# Mutating a helical minibinder against a Planctomycetota response regulator

The target, a response regulator from Planctomycetota (possibly a single domain of it), posed a problem of mixed chemistry. Its site combined leucine, phenylalanine, isoleucine and proline with acidic, basic and neutral polar groups, spread over helices and loops. A binder covering such a surface has to bury hydrocarbon while compensating the polar groups for the water they lose.

The target sequence: MLAKQAAMSRRGTVLLVDDNELFRESLADLLALEGAEICEAANGREALEKAKSRALDLAVLDLNLPDTTGVKVYSEIVRVQPTPCIFMTAEAEAALVDEAFELHPLELLRKPFEIGVFRDLVRRVLFGK

The starting design, a minibinder of 72 residues: MKEEEIKLLEKKKFVFGKIKRRFFKYKKKIAKEGIKDKKIMEKLKENEKNLYVLYDDLKKEVEEEKKEIEEQ

Predicted complex (target, then binder):
């Protein structure tokens, strides 16, 4: 078991993937308030590169990315390392949403979503609350 | 105890300031932008709404925590 979080000062690492730079940077700042270490990506290619080079504790993925879907990205991430995920979506076809649920995410959040709910979920996953 | 709550609130206020600046800068950009493609403009407005919710939620949180500390 990984050690006492507060005593070790170890931060959970979150891969955050969204092509909207200002939204993504803002979410990253909010997660950093919870003590998380944030690894940002603007598209699926970047996300996979970072998943291959870093240990991750959580993936937060937009379903619609400029080069692929969040479903495809997460499928590849799990092949590299077991990682729980949260999906985000503003607009997605029902089929894509169904595909997302087949991957058993911790949650699928429709944008805009409540910040408190999001932060509480992430804190629970990373730090056990 | 109260000192730790104040320190956490100050960190939160700092992040709020950054998010507030991003939202209002983006809002001004959209208002001035002469984008003619309706689909592009609709996407930009949706992004603005997503940023607004982050800003507004954090604003309320900061205001509530400030009141709670002041009432101690």
């Amino acid at each position: 078991m990984l050690a006492k979080q507060a005593a070790m000062s170890r931060r959970g690492t979150v891969l955050l993937v969204d092509d909207n730079e200002l939204f993504r940077e803002s979410l990253a700042d909010l997660l950093a308030l919870e003590g998380a270490e944030i690894c940002e990506a603007a598209n699926g290619r970047e996300a996979l590169e970072k998943a291959k080079s870093r240990a991750l504790d959580l993936a937060v993925l937009d379903l619609n990315l400029p080069d692929t879907t969040g479903v495809k990205v997460y499928s590849e991430i799990v092949r590299v390392q077991p990682t729980p995920c949260i999906f985000m979506t503003a607009e997605a076809e029902a089929a894509l949403v169904d595909e997302a649920f087949e991957l058993h995410p911790l949650e699928l959040l429709r944008k805009p979503f409540e910040i408190g709910v999001f932060r509480d979920l992430v804190r629970r996953v990373l730090f056990g609350k | 105890m109260k000192e730790e709550e104040i320190k956490l609130l100050e960190k939160k206020k700092f992040v709020f300031g950054k998010i507030k600046r991003r939202f209002f800068k983006y809002k001004k950009k959209i208002a001035k932008e002469g984008i003619k493609d309706k689909k592009i403009m609709e996407k930009l407005k949706e992004n603005e709404k997503n940023l607004y919710v982050l800003y507004d939620d954090l604003k309320k949180e900061v205001e509530e925590e400030k009141k709670e500390i002041e009432e101690q």

All structures and binding effects described here were computed, and none was measured. Each mutant was built from the best design so far, called the parent, and compared with it.

## Asn47Gln

Asn47Gln was predicted to be an affinity-neutral change. In the binder's second helix, Asn47 lay against target Asn20 and formed a hydrogen bond with it. Glutamine, which carries the same amide one carbon farther out, kept the contact but lost the bond. That bond probably contributed little, as is common where water can stand in. The parent was kept.

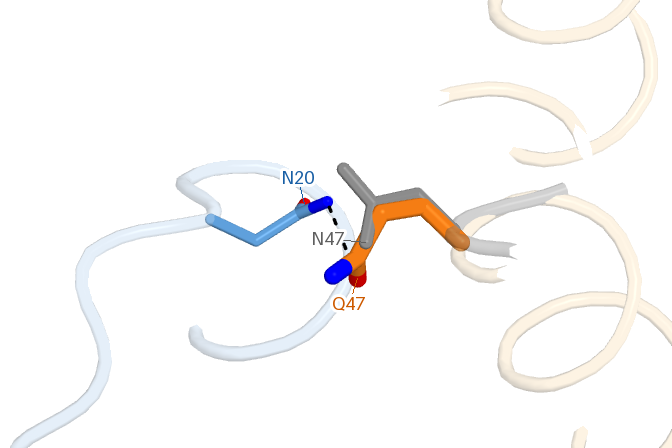
Asn47Gln beside target Asn20, with the old side chain in gray, the new one in orange and the target in blue. The close-ups each come from a single predicted structure, whose polar contacts are dashed; the description keeps to bonds found in a majority of the models.

## Lys18Asn

Against Lys18Asn, the parent was predicted to remain the better binder. Lys18, in the binder's first helix, formed a salt bridge with target Asp29, whereas the short, neutral asparagine scarcely reached it. Binder Leu54 gained contacts with target Ser26 and Leu30, but these apparently could not make up for the lost charge pair.

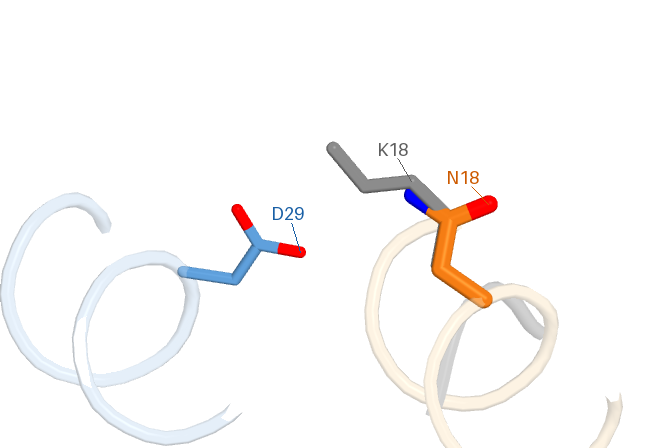
Lys18Asn with target Asp29.

## Leu54Tyr

With Leu54Tyr, the binder was expected to hold the target far less avidly. Leu54 projected from the binder's second helix onto target Phe23 and Leu27. The mutant could not be placed reliably, so its contacts were unknown. A large ring tipped with a hydroxyl may have suited this nonpolar patch in neither size nor polarity.

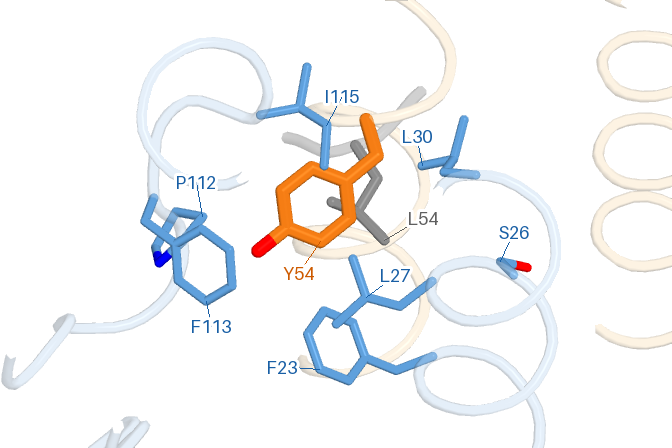
Leu54Tyr among target Phe23, Ser26, Leu27, Leu30, Pro112, Phe113 and Ile115.

## Val15Tyr

Val15Tyr gave a worse binder in the predictions. Val15, in the binder's first helix, rested on target Asp29 and Leu33, and tyrosine touched these along with Ala32. The surrounding interface also shifted. Binder Lys11 and Val53 gained contacts with target Leu33 and Ile115 respectively, and binder Ile19 traded target Leu30 for Asp29. Meanwhile, binder Asn47 lost its packing against target Asn20, and binder Asp57 lost its hydrogen bond to the backbone of target Ile115. The bulky ring may have gained local contact at the expense of the fit elsewhere.

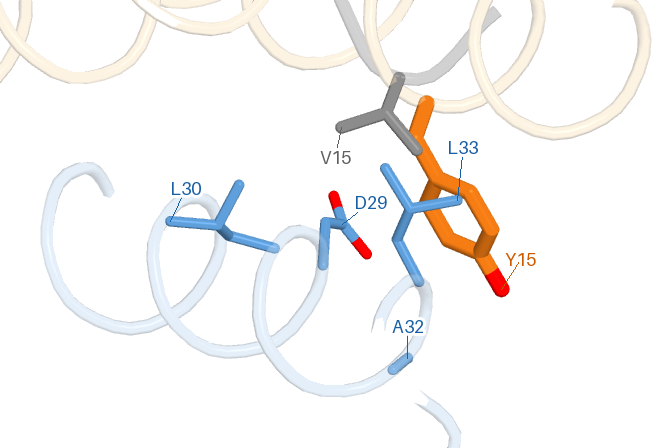
Val15Tyr with target Asp29, Leu30, Ala32 and Leu33.

## Glu46Asp

Computed binding after Glu46Asp was on par with that of the parent. Glu46, in the binder's second helix, leaned on target Ala90. Aspartate kept the negative charge but, being shorter, made no lasting contact with the target. The contact with the alanine therefore seemed dispensable, and the mutation was not carried forward.

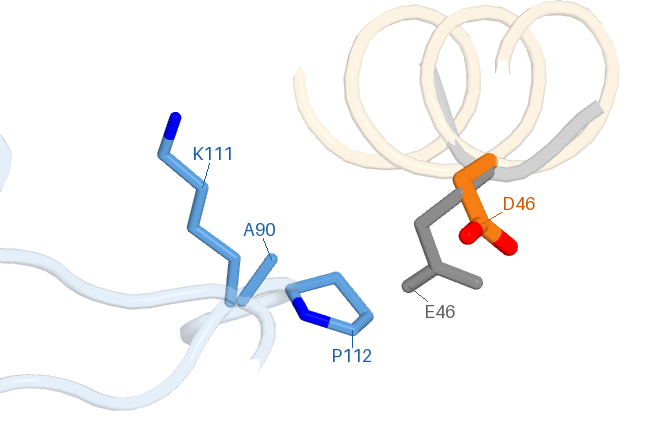
Glu46Asp near target Ala90, Lys111 and Pro112.

## Leu51Trp

With Leu51Trp in place, binding was predicted to be far poorer. Leu51, in the binder's second helix, nestled against target Leu22 and Phe23, and tryptophan retained only Leu22. New contacts appeared elsewhere, from binder Lys18, Phe23 and Leu54 to target Asp29, Leu22 and Ser26 respectively. The broad indole probably could not occupy the leucine's space and altered how the helices sat.

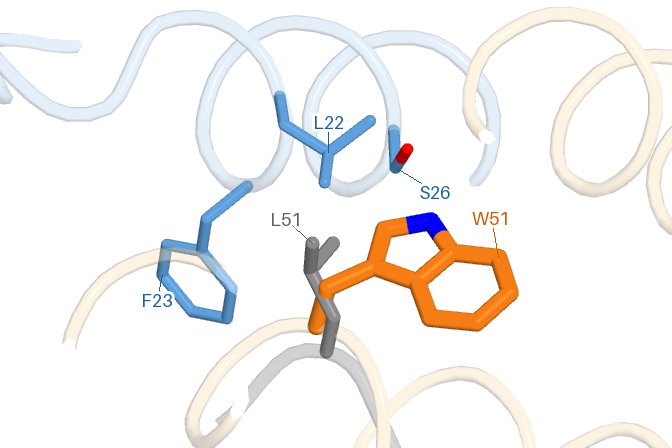
Leu51Trp with target Leu22, Phe23 and Ser26.

## Leu54Phe

Leu54Phe was computed to be a strongly affinity-reducing change. Where leucine touched target Phe23 and Leu27, phenylalanine also reached Leu30, Phe113 and Ile115. Binder Arg22 gained packing against target Ser26, and binder Tyr26 a hydrogen bond to target Asn20, while binder Leu58 lost target Leu30.

A longer list of contacts need not mean a better fit. Since phenylalanine lacks tyrosine's hydroxyl and also fared badly, the bulk or rigidity of the ring was the likelier difficulty at this position.

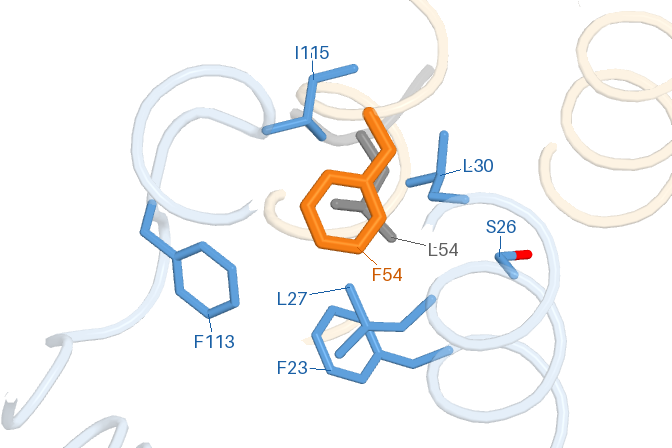
Leu54Phe among target Phe23, Ser26, Leu27, Leu30, Phe113 and Ile115.

## Arg22His

Set against Arg22His, the parent was by far the better predicted binder. Arg22, in the binder's first helix, lay along target Leu22 and Glu25, formed salt bridges with Glu25 and Asp29, and donated a hydrogen bond to Ser26. Histidine kept the bond to Ser26 and still touched Glu25, but made no polar bond to either acid. Target Leu22 lost contact with this position and with binder Leu51, although binder Leu54 gained target Leu30. The thinning of this mixed polar and nonpolar network probably caused the decline.

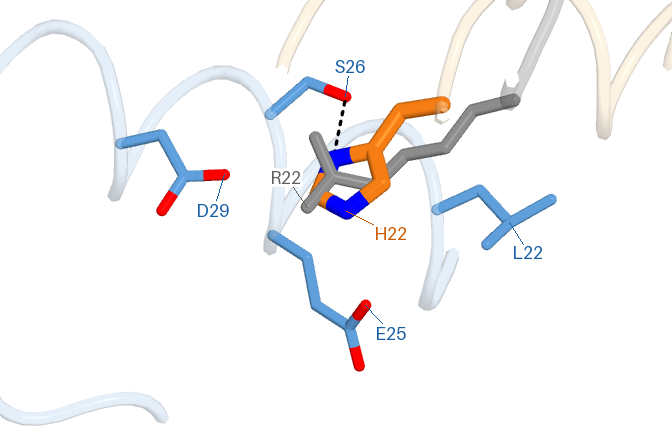
Arg22His with target Leu22, Glu25, Ser26 and Asp29.

## Leu51Ile

With Leu51Ile, the modelled binder held the target far less avidly. Isoleucine touched target Leu22 and Phe23 just as leucine had, and binder Leu54 gained target Ser26 and Leu30, so the contacts did not explain the result. One possibility is shape: isoleucine branches next to the backbone, which moves its bulk and makes it somewhat less comfortable in a helix.

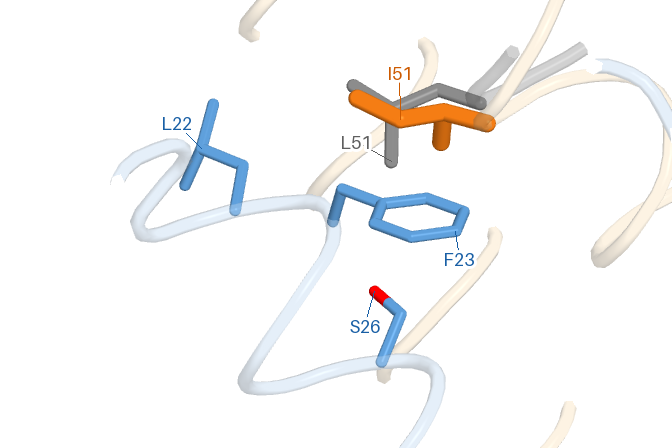
Leu51Ile with target Leu22, Phe23 and Ser26.

## Lys18His

Lys18His yielded a worse predicted binder. The salt bridge to target Asp29 disappeared, and histidine only grazed that residue. Histidine is shorter than lysine and mostly uncharged at neutral pH, so, like asparagine, it probably lacked the reach and the charge to pair with the carboxylate.

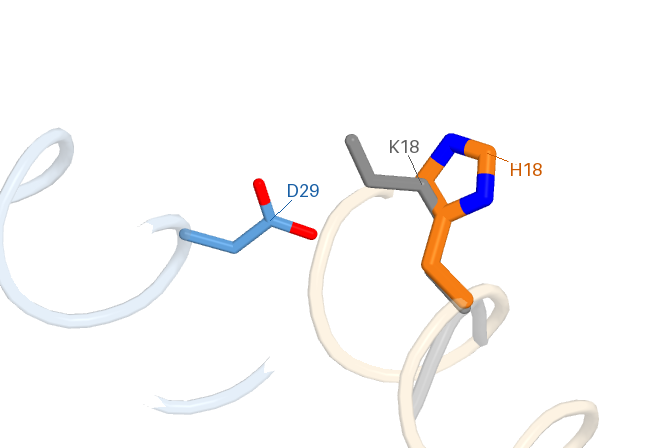
Lys18His with target Asp29.

## Lys12His

Predicted binding after Lys12His was worse than that of the parent. Lys12, in the binder's first helix, sat near target Arg119, an apparently unfavorable meeting of positive charges. Histidine replaced this with a hydrogen bond to Arg119 and also touched target Leu2 and Leu33. These changes looked helpful and left the outcome unexplained.

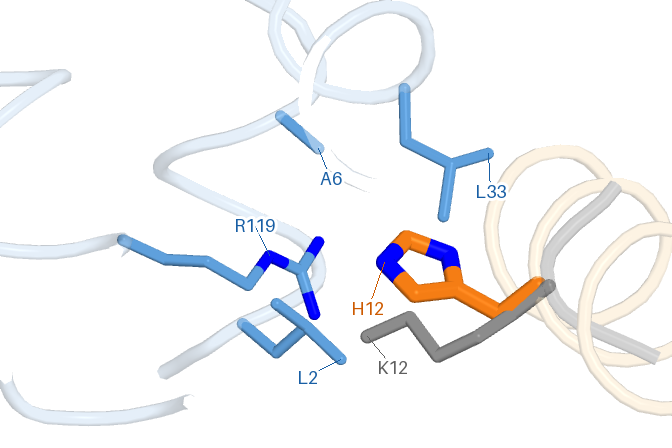
Lys12His with target Leu2, Ala6, Leu33 and Arg119.

## Arg22Lys

Once Arg22Lys was made, binding was expected to be much poorer. Lysine preserved the contact with target Leu22 and the salt bridge to Asp29, but let go of Glu25 and Ser26. Arginine spreads its hydrogen bond donors across a flat group, while lysine concentrates them on one nitrogen. Positive charge alone was evidently not enough, and the missing polar bond to target Glu25, a loss shared with histidine, was a plausible cause.

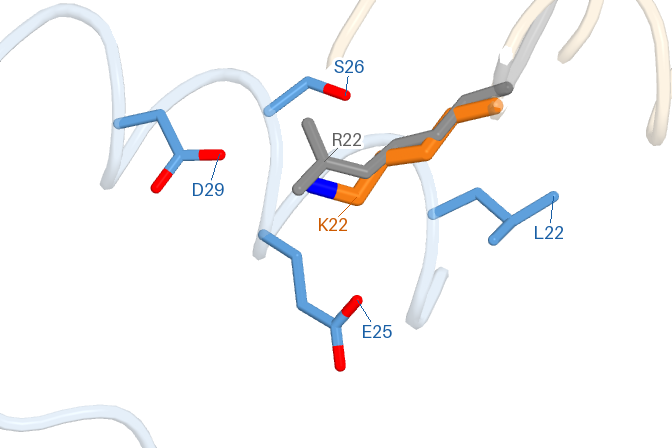
Arg22Lys with target Leu22, Glu25, Ser26 and Asp29.

## Lys18Val

Lys18Val was modelled as a sharply affinity-reducing change. Valine hardly met target Asp29 and had no charge with which to replace the salt bridge. Its branching near the backbone may also have strained the binder's first helix, which could explain why it fared worse than asparagine or histidine.

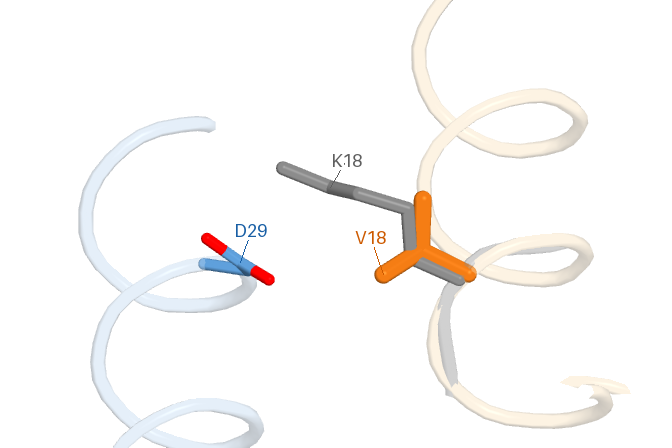
Lys18Val with target Asp29.

## Tyr26Gln

The Tyr26Gln mutant was predicted to outperform the parent as a binder. Tyr26, in the binder's first helix, had rested on target Leu22, which glutamine only brushed. Binder Lys25 now settled against that leucine, and binder Leu54 gained target Leu30.

Exchanging the ring for a flexible, helix-friendly side chain may have let the neighboring residues seat better. The new contact with target Leu30 was unlikely to be the whole reason, since it had also appeared in mutants that fared poorly. Tyr26Gln was carried forward in the new parent.

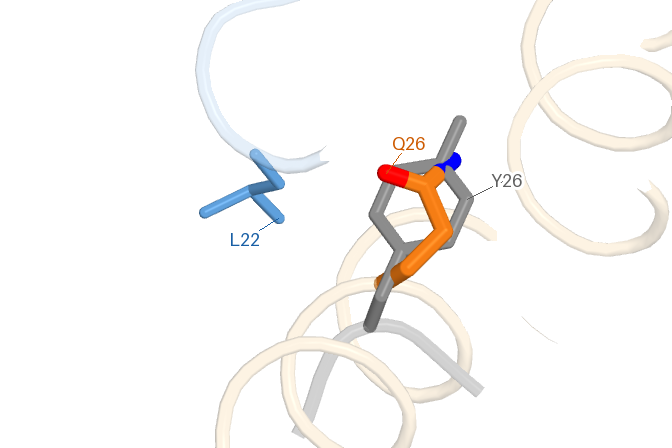
Tyr26Gln with target Leu22.

## Val53Lys

With Val53Lys, the binder was expected to engage the target more avidly. Val53, in the binder's second helix, touched only Pro112 in a target loop. Lysine kept that contact and extended along the loop to Phe113 and Glu114. Its long hydrocarbon stem probably covered surface that valine could not reach. Its charge may also have suited the nearby glutamate, although no salt bridge was seen, and lysine generally favors helices more than valine does. The mutant, carrying Tyr26Gln and Val53Lys, became the parent.

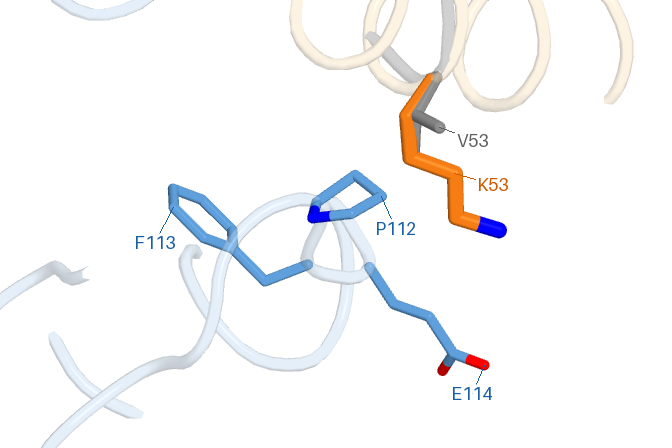
Val53Lys with target Pro112, Phe113 and Glu114.

## Glu42Arg

Glu42Arg brought essentially no change in predicted binding. Neither glutamate nor arginine made a persistent target contact from this position in the binder's second helix. It presumably lay too far from the interface for even a charge reversal to matter, and the parent kept Glu42.

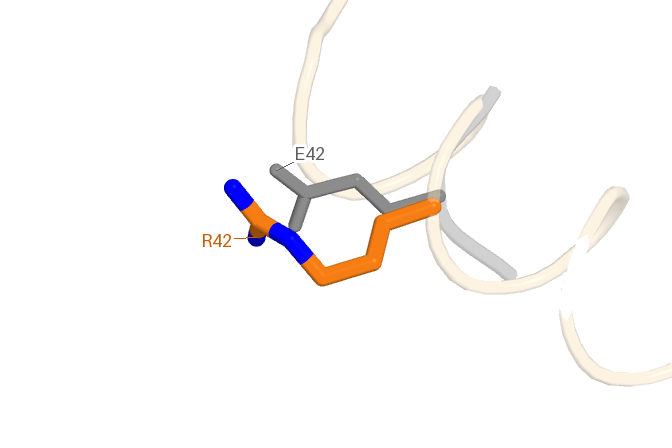
Glu42Arg, with no target residue near enough to be drawn.

## Lys18Arg

Modelled binding after Lys18Arg was level with that of the parent. Arginine maintained the salt bridge with target Asp29 and added some packing against it. Together with the asparagine, histidine and valine mutants, this suggested that the position needed a long, positively charged side chain and that either kind would serve. The parent retained lysine.

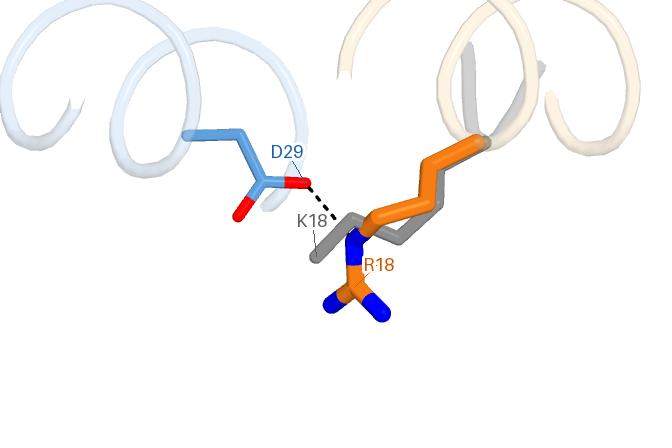
Lys18Arg with target Asp29.

## Lys12Leu

With Lys12Leu in place, binding was predicted to be poorer. In this parent, binder Lys12 lay against target Leu33 while remaining close to Arg119. Leucine removed the like charge but made only glancing contact with either residue. Lost packing could not be a general explanation, because histidine had touched target Leu33 and also fared worse. The preference for lysine remained unexplained by the contacts.

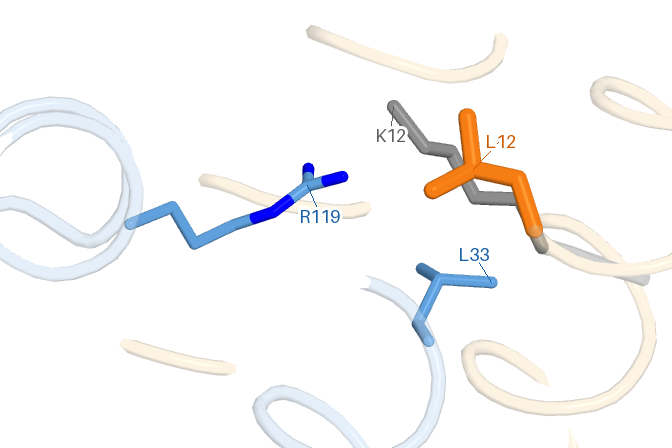
Lys12Leu with target Leu33 and Arg119.

## Arg22Asn

Arg22Asn was computed to be an affinity-neutral change. Asparagine gave up the salt bridges to target Glu25 and Asp29, yet still touched Leu22 and formed hydrogen bonds with Glu25 and Ser26. Binder Lys18 also gained packing against target Asp29.

Asparagine thus preserved a combination that histidine and lysine had each broken, which suggested that the pattern of polar bonds mattered more than charge. That comparison was tentative, because those mutants came from an earlier parent. Arg22 was retained.

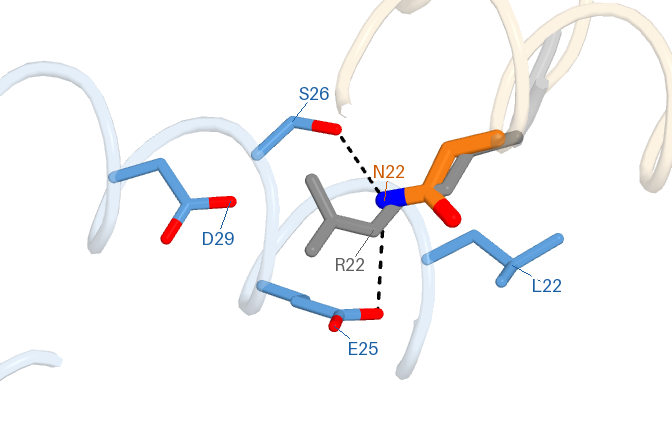
Arg22Asn with target Leu22, Glu25, Ser26 and Asp29.

## The final design

The best design carried Tyr26Gln and Val53Lys. It was predicted to bind far better than the starting design, and its interface was modelled with confidence. That interface also included a salt bridge from binder Lys43 to target Asp19 and a contact from binder Leu58 to target Ile115, neither present at the start.

The final sequence: MKEEEIKLLEKKKFVFGKIKRRFFKQKKKIAKEGIKDKKIMEKLKENEKNLYKLYDDLKKEVEEEKKEIEEQ

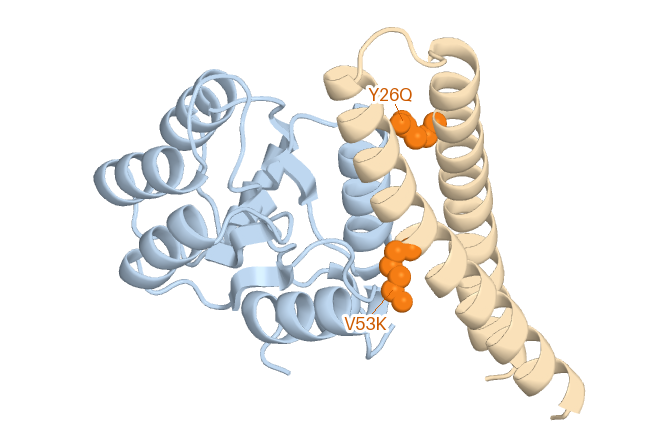
The final complex, with the target in pale blue, the binder in pale orange and the side chains of Tyr26Gln and Val53Lys as orange spheres.

## What this target wanted from a binder

At the nonpolar center, the predictions favored leucine at binder positions 51 and 54, covering target Leu22, Phe23, Leu27 and Leu30. Aromatic replacements were heavily penalized at both positions, as was isoleucine at 51. Binder Val15, Ile19 and Leu58 extended this surface, with valine preferred to tyrosine at 15.

Along the acidic face of the target helix, the predictions favored lysine or arginine at binder position 18, paired with target Asp29. Binder position 22 did best with a side chain that touched target Leu22 while bonding to Glu25 and Ser26, as arginine and asparagine did. Glutamine was preferred to tyrosine at binder position 26, and lysine to valine at 53, where it followed the target loop from Pro112 to Glu114. Binder Asp57 and Glu61 supplied polar links to the backbone of target Ile115 and to Arg119, though neither was tested. The mutations tried at binder positions 42, 46 and 47 made little difference.

The predictions argued against adding rings to the aliphatic center, placing short or neutral residues at binder position 18, and assuming that a similar side chain would fit in the same way. They also favored keeping binder Lys12 despite its positively charged neighbor on the target.